Client: How does a small helical binder grip a site where greasy side chains sit among charges of both signs? My target is a SpoIIE family protein phosphatase from Gammaproteobacteria.

Target sequence: MRCSIRNRPFLDEAVSGDAIVCFEHEHWQLLAIIDGAGHGWDAHRLSVEMADYLERRSGIEAPQQMIQELHQLTMPSIGAAVSIVVIDTINNSLTFAGVGNVSAYLLGHKDHSFHSSDGSVGYNLRRITSEQQALLAGDCIVMHSDGIQSRFFTQFDESCKRLNPEDFVDYIFAHFAKEHDDASCLVYRY

Starting binder, 63 residues: MSENELKRRLLYLGYSILEELYKKYKDNEEFIEMFKEVMKYQNRGKYEKAYKAYEELLKEFKQ

Folding the sequences together gives this model.
Amino acid sequence: MRCSIRNRPFLDEAVSGDAIVCFEHEHWQLLAIIDGAGHGWDAHRLSVEMADYLERRSGIEAPQQMIQELHQLTMPSIGAAVSIVVIDTINNSLTFAGVGNVSAYLLGHKDHSFHSSDGSVGYNLRRITSEQQALLAGDCIVMHSDGIQSRFFTQFDESCKRLNPEDFVDYIFAHFAKEHDDASCLVYRY
Amino acid sequence: MSENELKRRLLYLGYSILEELYKKYKDNEEFIEMFKEVMKYQNRGKYEKAYKAYEELLKEFKQ
């Protein structure tokens, strides 16, 4: 399986305020983590609304454009942090854009930490920047909400790069998940 | 589209129904057990199993 995910609600909440998207359409792959502000049903409702939009949209566009569409769709709201990766399997490349305290990394032929823009989608959106990186077979993309400690990128065991996505997700949760937040993580292998 | 991806979309379409049922039945032990089964699978991306659990929950609690 190319993609594995794990989503854990804050403490005793029935649902997580985070939503995770991973699907393919033609030669495109779309990966996203959406972290609705707060926790519980209100955050969950917003994050699922955004995830549903991405899955129902007629086609895949640049991440920056899709984030702008999410903002227009959901404004005014409590807001969400959003990260989107679009993979082009013909050109072996990814394009990233992110807003807020969400993280994305390329691990493999090079280790790269993507930079998210300030703001909150559906509440207060600022200028969004994007990045593009080449992909090689065996490269891994890791995306997570701020319920996973950012020290993951500098402190993970290098042997984890060889784990299948499900085991890698479980490793990340075991070593870097915070106790007092919704936590979500996606691992994708190219 | 894979079967797992199709079931994810169906679960997302049903989120408002699940929330309404949760508000009505949150003190019902059988409901909470079935609800937790749906969330267990959904939270791990096992959407086929999550959807089957969701269908069983609907059989018991939706009129």
């Amino acid at each position: 399986m190319r993609c594995s995910i794990r989503n854990r609600p804050f403490l005793d909440e029935a649902v997580s305020g985070d939503a995770i998207v991973c699907f393919e359409h033609e030669h495109w792959q779309l990966l996203a983590i959406i972290d609705g502000a707060g926790h519980g049903w209100d955050a969950h409702r917003l994050s699922v609304e955004m995830a549903d939009y991405l899955e129902r949209r007629s086609g895949i566009e640049a991440p920056q454009q899709m984030i702008q569409e999410l903002h227009q769709l959901t404004m005014p709201s409590i807001g969400a942090a959003v990260s989107i990766v679009v993979i082009d399997t013909i050109n072996n490349s990814l394009t990233f854009a992110g807003v807020g305290n969400v993280s994305a990394y390329l691990l493999g032929h090079k280790d790269h930490s993507f930079h998210s823009s300030d703001g909150s989608v559906g509440y207060n959106l600022r200028r969004i920047t994007s990045e593009q990186q080449a992909l090689l077979a065996g490269d891994c993309i890791v995306m997570h909400s701020d319920g996973i400690q950012s020290r993951f990128f500098t402190q993970f065991d290098e042997s984890c790069k060889r784990l299948n996505p499900e085991d890698f997700v479980d490793y990340i949760f075991a070593h870097f998940a915070k106790e007092h937040d919704d936590a979500s993580c996606l691992v994708y292998r190219y | 589209m894979s079967e797992n991806e199709l079931k994810r979309r169906l679960l997302y379409l049903g989120y408002s129904i699940l929330e309404e049922l949760y508000k009505k039945y949150k003190d019902n032990e059988e409901f909470i057990e079935m609800f937790k089964e749906v969330m267990k699978y959904q939270n791990r991306g096992k959407y086929e199993k999550a959807y089957k659990a969701y269908e069983e929950l609907l059989k018991e609690f939706k009129q």

Consultant: It has to cover the nonpolar surface while finding partners for nearby charges, across helices, strands and loops. Every structure and effect I describe is computed, and none is confirmed by experiment.

Client: Does the variant with binder changes E5S and Y47P show enhanced affinity over the starting design?

Consultant: No, predicted affinity is comparable. Binder position 5 gives up the target's F23 and only grazes target E55, while proline loses Y47's faint contact with target I5 and I20. These contacts seem dispensable, and the starting design stays.

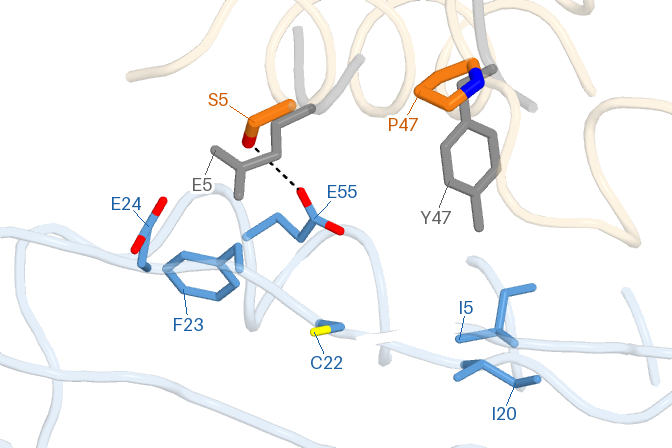
E5S and Y47P near target I5, I20, F23 and E55, with old side chains gray, new ones orange and target residues blue. The close-ups each come from a single predicted structure, whose polar contacts are dashed; the discussion ignores those that don't recur across predictions.

Client: Should E5K with N43H be avoided?

Consultant: Yes, predicted binding drops. Lysine still rests on the target's F23, and histidine keeps the backbone hydrogen bond to target N7 while also reaching P9. Those contacts don't explain the decline, though elsewhere binder R8 loses its hydrogen bond to the target's C22 backbone.

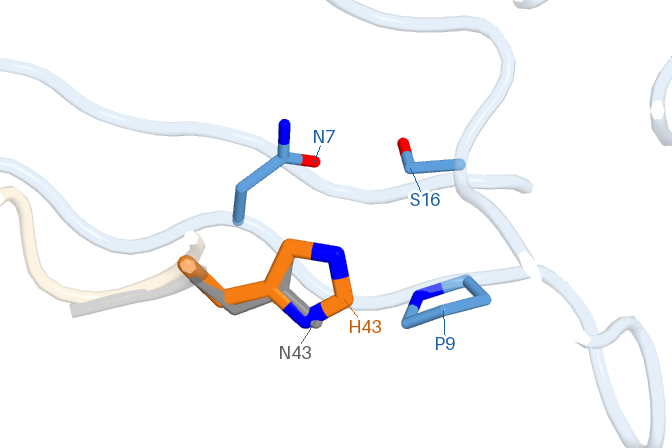
N43H beside target N7, P9 and S16.

Client: What is your best estimate for Y15H with E19Q: does it strengthen, weaken or preserve binding?

Consultant: Weakens it greatly, by this estimate, leaving no reliable placement for the binder. Its Y15 lay against target R45 and V48, and its E19 against target W41, with a salt bridge to R45. Glutamine lacks the charge for that bridge, a plausible cause, though histidine may contribute.

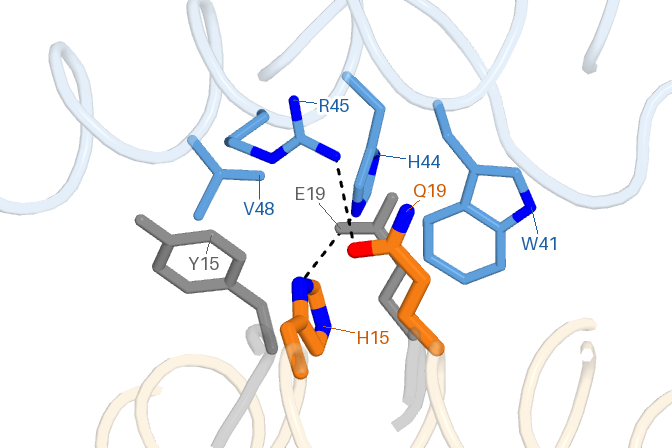
Y15H and E19Q with target W41, H44, R45 and V48.

Client: Choose one label for R8V with E19W: beneficial, detrimental or neutral.

Consultant: Detrimental, and strongly so in the prediction. Valine loses R8's salt bridge to target E55 and its hydrogen bond to the target's C22 backbone. Tryptophan lies against target W41 and R45 but cannot form a salt bridge. Nonpolar contact apparently fails to replace the charge pairing.

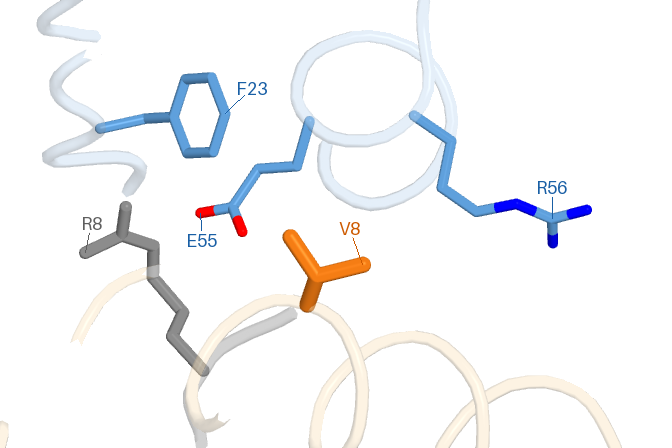
R8V near target F23, E55 and R56, with the old binder laid onto the new pose.

Client: Does Y22R with N43R enhance affinity?

Consultant: No, predicted affinity is sharply diminished, and the binding mode becomes uncertain. Binder Y22 covered target A14 and W41, while N43 sat against target N7, bonded backbone to backbone. Arginine may suit the nonpolar patch poorly, crowd the strand, or both.

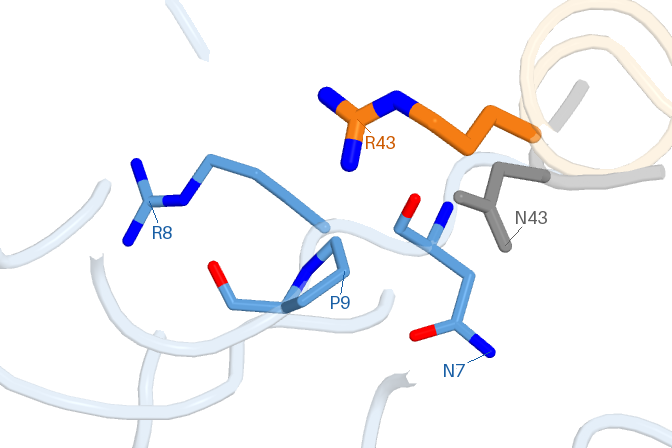
N43R near target N7, R8 and P9, with the variant laid onto the earlier design's pose.

Client: Should I avoid L13A with G45N?

Consultant: Yes, modelled binding falls. Alanine loses L13's contact with target R56, while asparagine presses on target I5, which glycine only skimmed. Binder Y15 gains a hydrogen bond to target H44, but binder R8 loses its bond to target C22. Glycine's flexibility may matter in that loop, though the pair leaves this open.

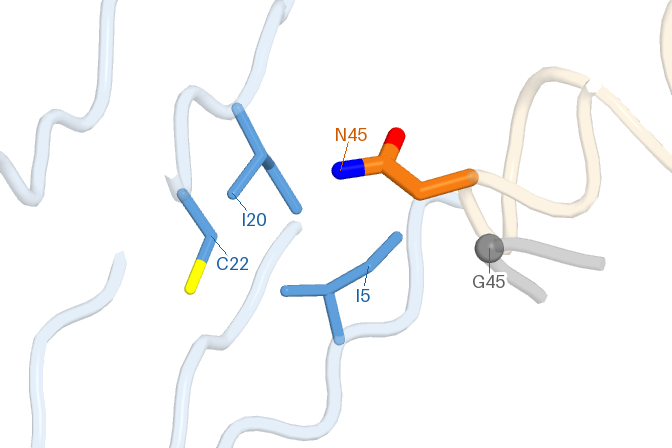
G45N beside target I5, I20 and C22.

Client: Would you estimate that E19R with F35Y strengthens, weakens or preserves binding?

Consultant: Weakens it severely, by this estimate, with no trustworthy arrangement of the complex. Arginine puts a positive charge where glutamate paired with target R45, so repulsion is likely. Tyrosine also adds a hydroxyl to the ring that covered target A14 and W41.

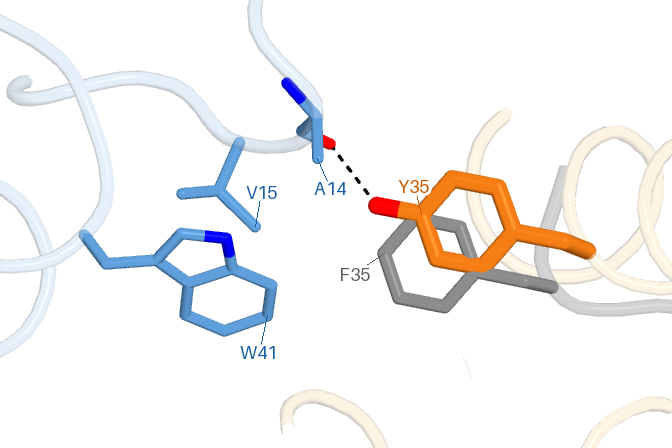
F35Y with target A14, V15 and W41.

Client: Which label fits Y12S with K46D?

Consultant: Neutral, as predicted. Binder Y12 lay across target V48, A51 and E55 and hydrogen bonded to the target's I20 backbone; serine bonds to target D52 instead. Aspartate loses K46's salt bridge to target E166. Neither the ring nor that bridge looks essential, and the starting design remains the best design so far.

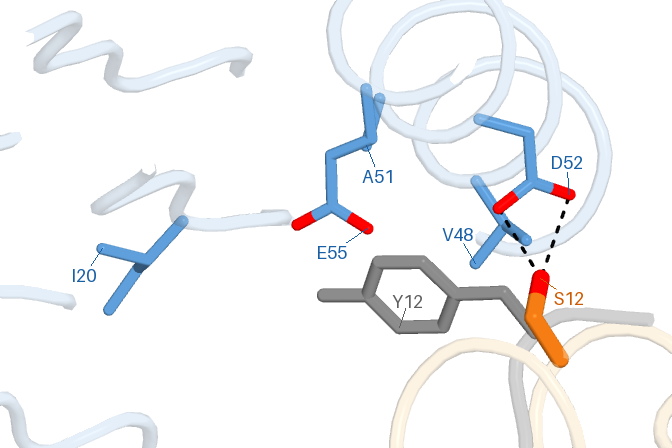
Y12S among target I20, V48, A51, D52 and E55.

Client: Does the E19F and N43L variant show enhanced affinity?

Consultant: No, computed affinity is much diminished, and the binder finds no dependable position. Phenylalanine removes the charge facing target R45, and leucine replaces a polar side chain against target N7. Either could be responsible.

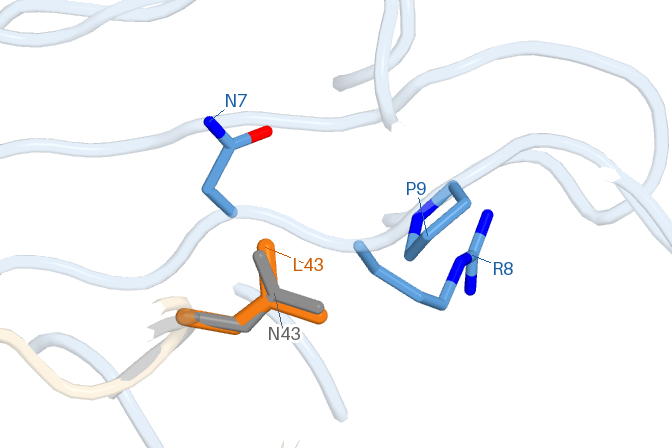
N43L near target N7, R8 and P9.

Client: Should Y12R with Y15V be avoided?

Consultant: No, it boosts predicted binding, and both changes carry forward. Arginine keeps the hydrogen bond to the target's I20 backbone and adds a salt bridge to target E55. Valine stays against target V48 while letting go of R45. Better charge matching on this acidic stretch may explain the gain, though valine's share is unknown.

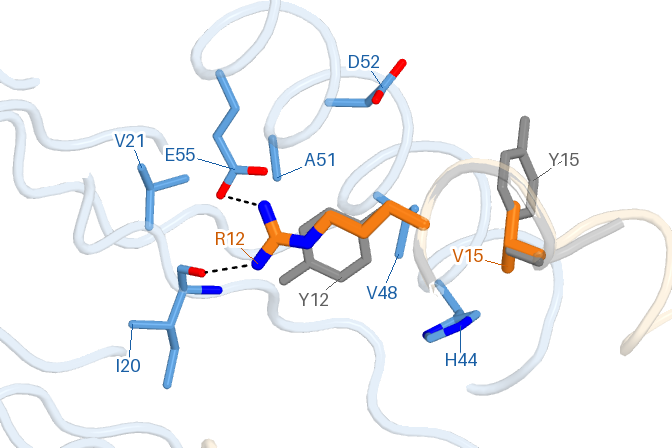
Y12R and Y15V with target I20, H44, V48, D52 and E55.

Client: What is your estimate for G14A with M34I?

Consultant: Strengthens binding, by this estimate, so both join the best design so far. Neither position touches the target steadily, before or after. Binder R12 now leans on target D52, and binder K46 loses its bridge to target E166. Alanine favors helices more than glycine does, so a firmer fold is one possible explanation.

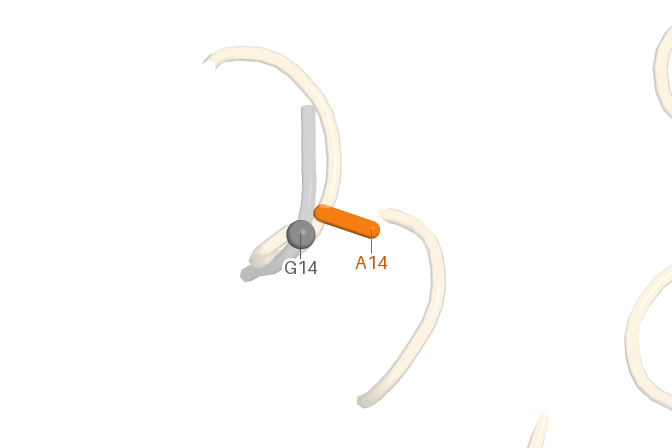
G14A, with no target residue close enough to be drawn.

Client: Is S16Y with Y51A beneficial, detrimental or neutral?

Consultant: Detrimental, in the prediction. Neither position holds the target in either form, yet the binder settles differently. Its N4 and K7 bond to the target backbone at E24 and C22, while its R12 leaves target I20, V48 and D52. Altered packing within the binder could be the cause.

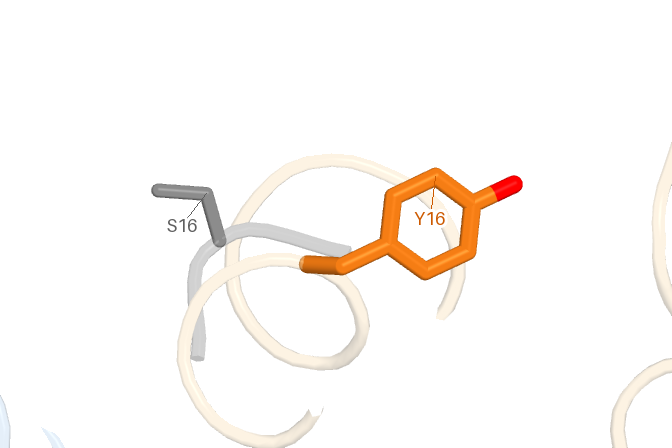
S16Y, with the old binder laid onto the new pose and no target residue near enough to show.

Client: Does E19T with Y22I improve affinity over the best design so far?

Consultant: No, expected affinity falls a long way. Threonine loses target W41 and the bridge to R45, while isoleucine keeps W41 but loses target A14. The binder moves, and its R12 parts from target I20 and E55. The shorter side chains seem unable to anchor this end of the interface.

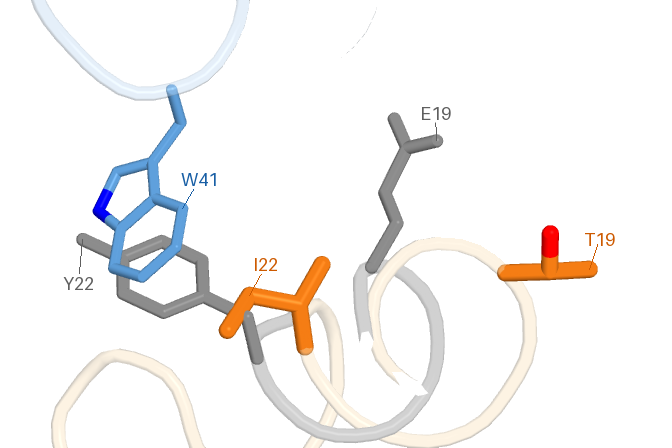
Y22I and E19T near target W41, with the old binder laid onto the new pose.

Client: Should K7G with E55R be avoided?

Consultant: No, predicted binding rises, and both changes are kept. This E55 is the binder's own, and neither position has lasting target contact before or after. Elsewhere, binder V15 gains contact with target R45, and binder L18 with target W41. The effect looks indirect, and the contacts don't reveal which change produces it.

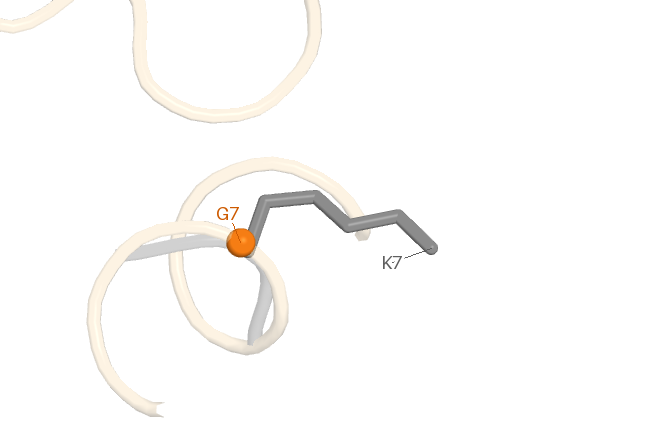
K7G, with no target residue within drawing range.

Client: Does E19R with Y47F strengthen, weaken or preserve binding?

Consultant: Weakens it drastically, by this estimate, and no convincing complex emerges. Binder Y47 only brushed target I5 and I20, and an earlier variant tolerated proline there. That points toward E19R, which replaces the salt bridge to target R45 with a like charge.

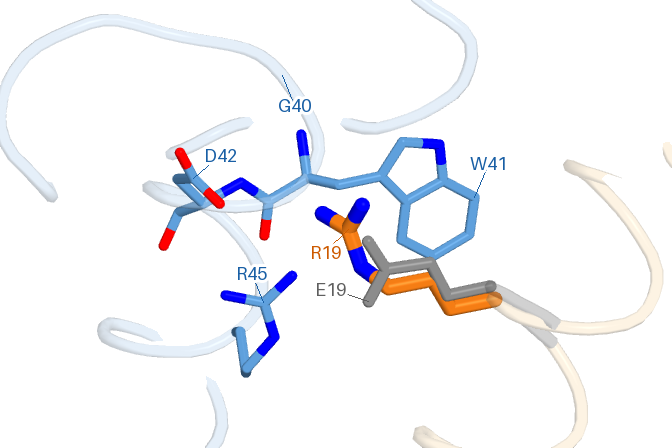
E19R near target W41, D42 and R45, with the variant laid onto the earlier design's pose.

Client: Choose a label for L13I with L18Q.

Consultant: Neutral, in the prediction, so neither is adopted. Isoleucine, like leucine, only skims target D52, and now R56 too. Glutamine rests on target W41 as L18 did, suggesting that this contact tolerates a polar side chain of similar size.

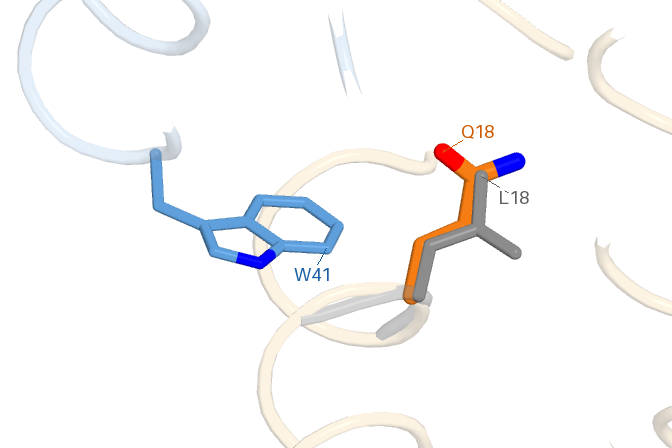
L18Q against target W41.

Client: Does the R8A and R44Y variant show enhanced affinity?

Consultant: No, predicted affinity is diminished. Alanine loses the salt bridge to target E55. Tyrosine still lies on target R6 and removes the like charge beside it, but gives up the bridge to target D170. The lost charge pairs probably outweigh that relief.

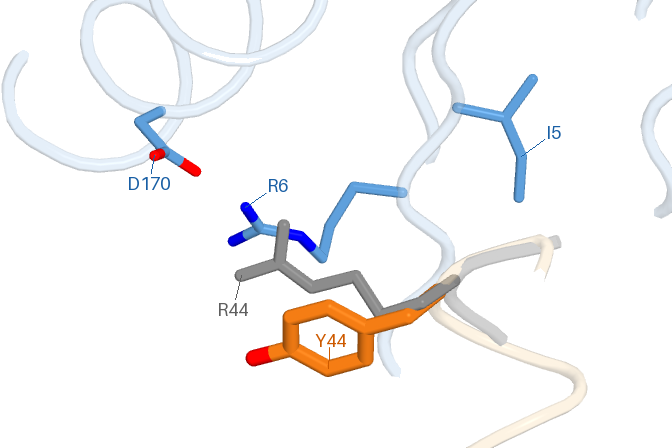
R44Y with target I5, R6 and D170.

Client: Should L13A with A50G be avoided?

Consultant: Not necessarily; it is predicted to be neutral, and the best design so far stands. Binder position 13 trades a glancing contact with target D52 for one with R56, and position 50 has no regular target contact either way. This hints that G45N drove the earlier decline alongside L13A, although the surrounding sequence differed.

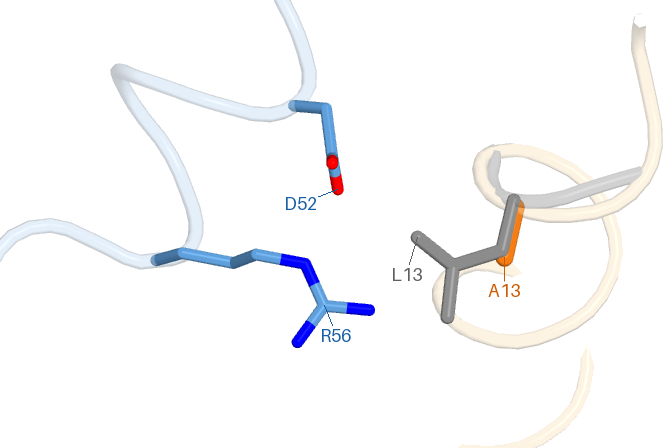
L13A near target D52 and R56.

Client: Which design comes out best overall?

Consultant: The one carrying K7G, Y12R, G14A, Y15V, M34I and E55R. It is predicted to bind far better than the start, with a confidently modelled interface.

Final sequence: MSENELGRRLLRLAVSILEELYKKYKDNEEFIEIFKEVMKYQNRGKYEKAYKAYRELLKEFKQ

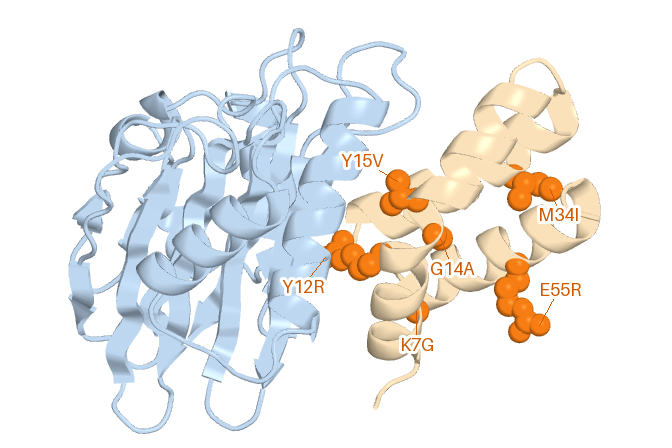
The whole final complex, with the target pale blue, the binder pale orange and side chains that differ from the start as orange spheres.

Client: So what does this target want from a binder?

Consultant: The predictions favor matched charges around a nonpolar patch. Binder E19 has the strongest case: it pairs with target R45 and lies against W41, and every variant replacing it fares far worse, although each carries another change too. Arginines at binder positions 8 and 12 suit target E55, with R12 also bonding to the target's I20 backbone. Binder R44 pairs with target D170.

For packing, they favor the binder's aromatic Y22 and F35 over target A14 and W41, with L18 also on W41, though glutamine is tolerated there. A compact valine at binder position 15 suffices against target H44, R45 and V48, and binder M39 covers target V15. Binder N43 meets target N7 backbone to backbone, and variants with histidine, arginine or leucine there all fare worse.

The predictions argue against neutralizing or reversing the charge at binder position 19, stripping the arginines at 8 and 44, or replacing Y22 and N43. Binder positions 5, 13 and 46 look more forgiving. Positions away from the target deserve care too, since changes there move predicted binding in both directions.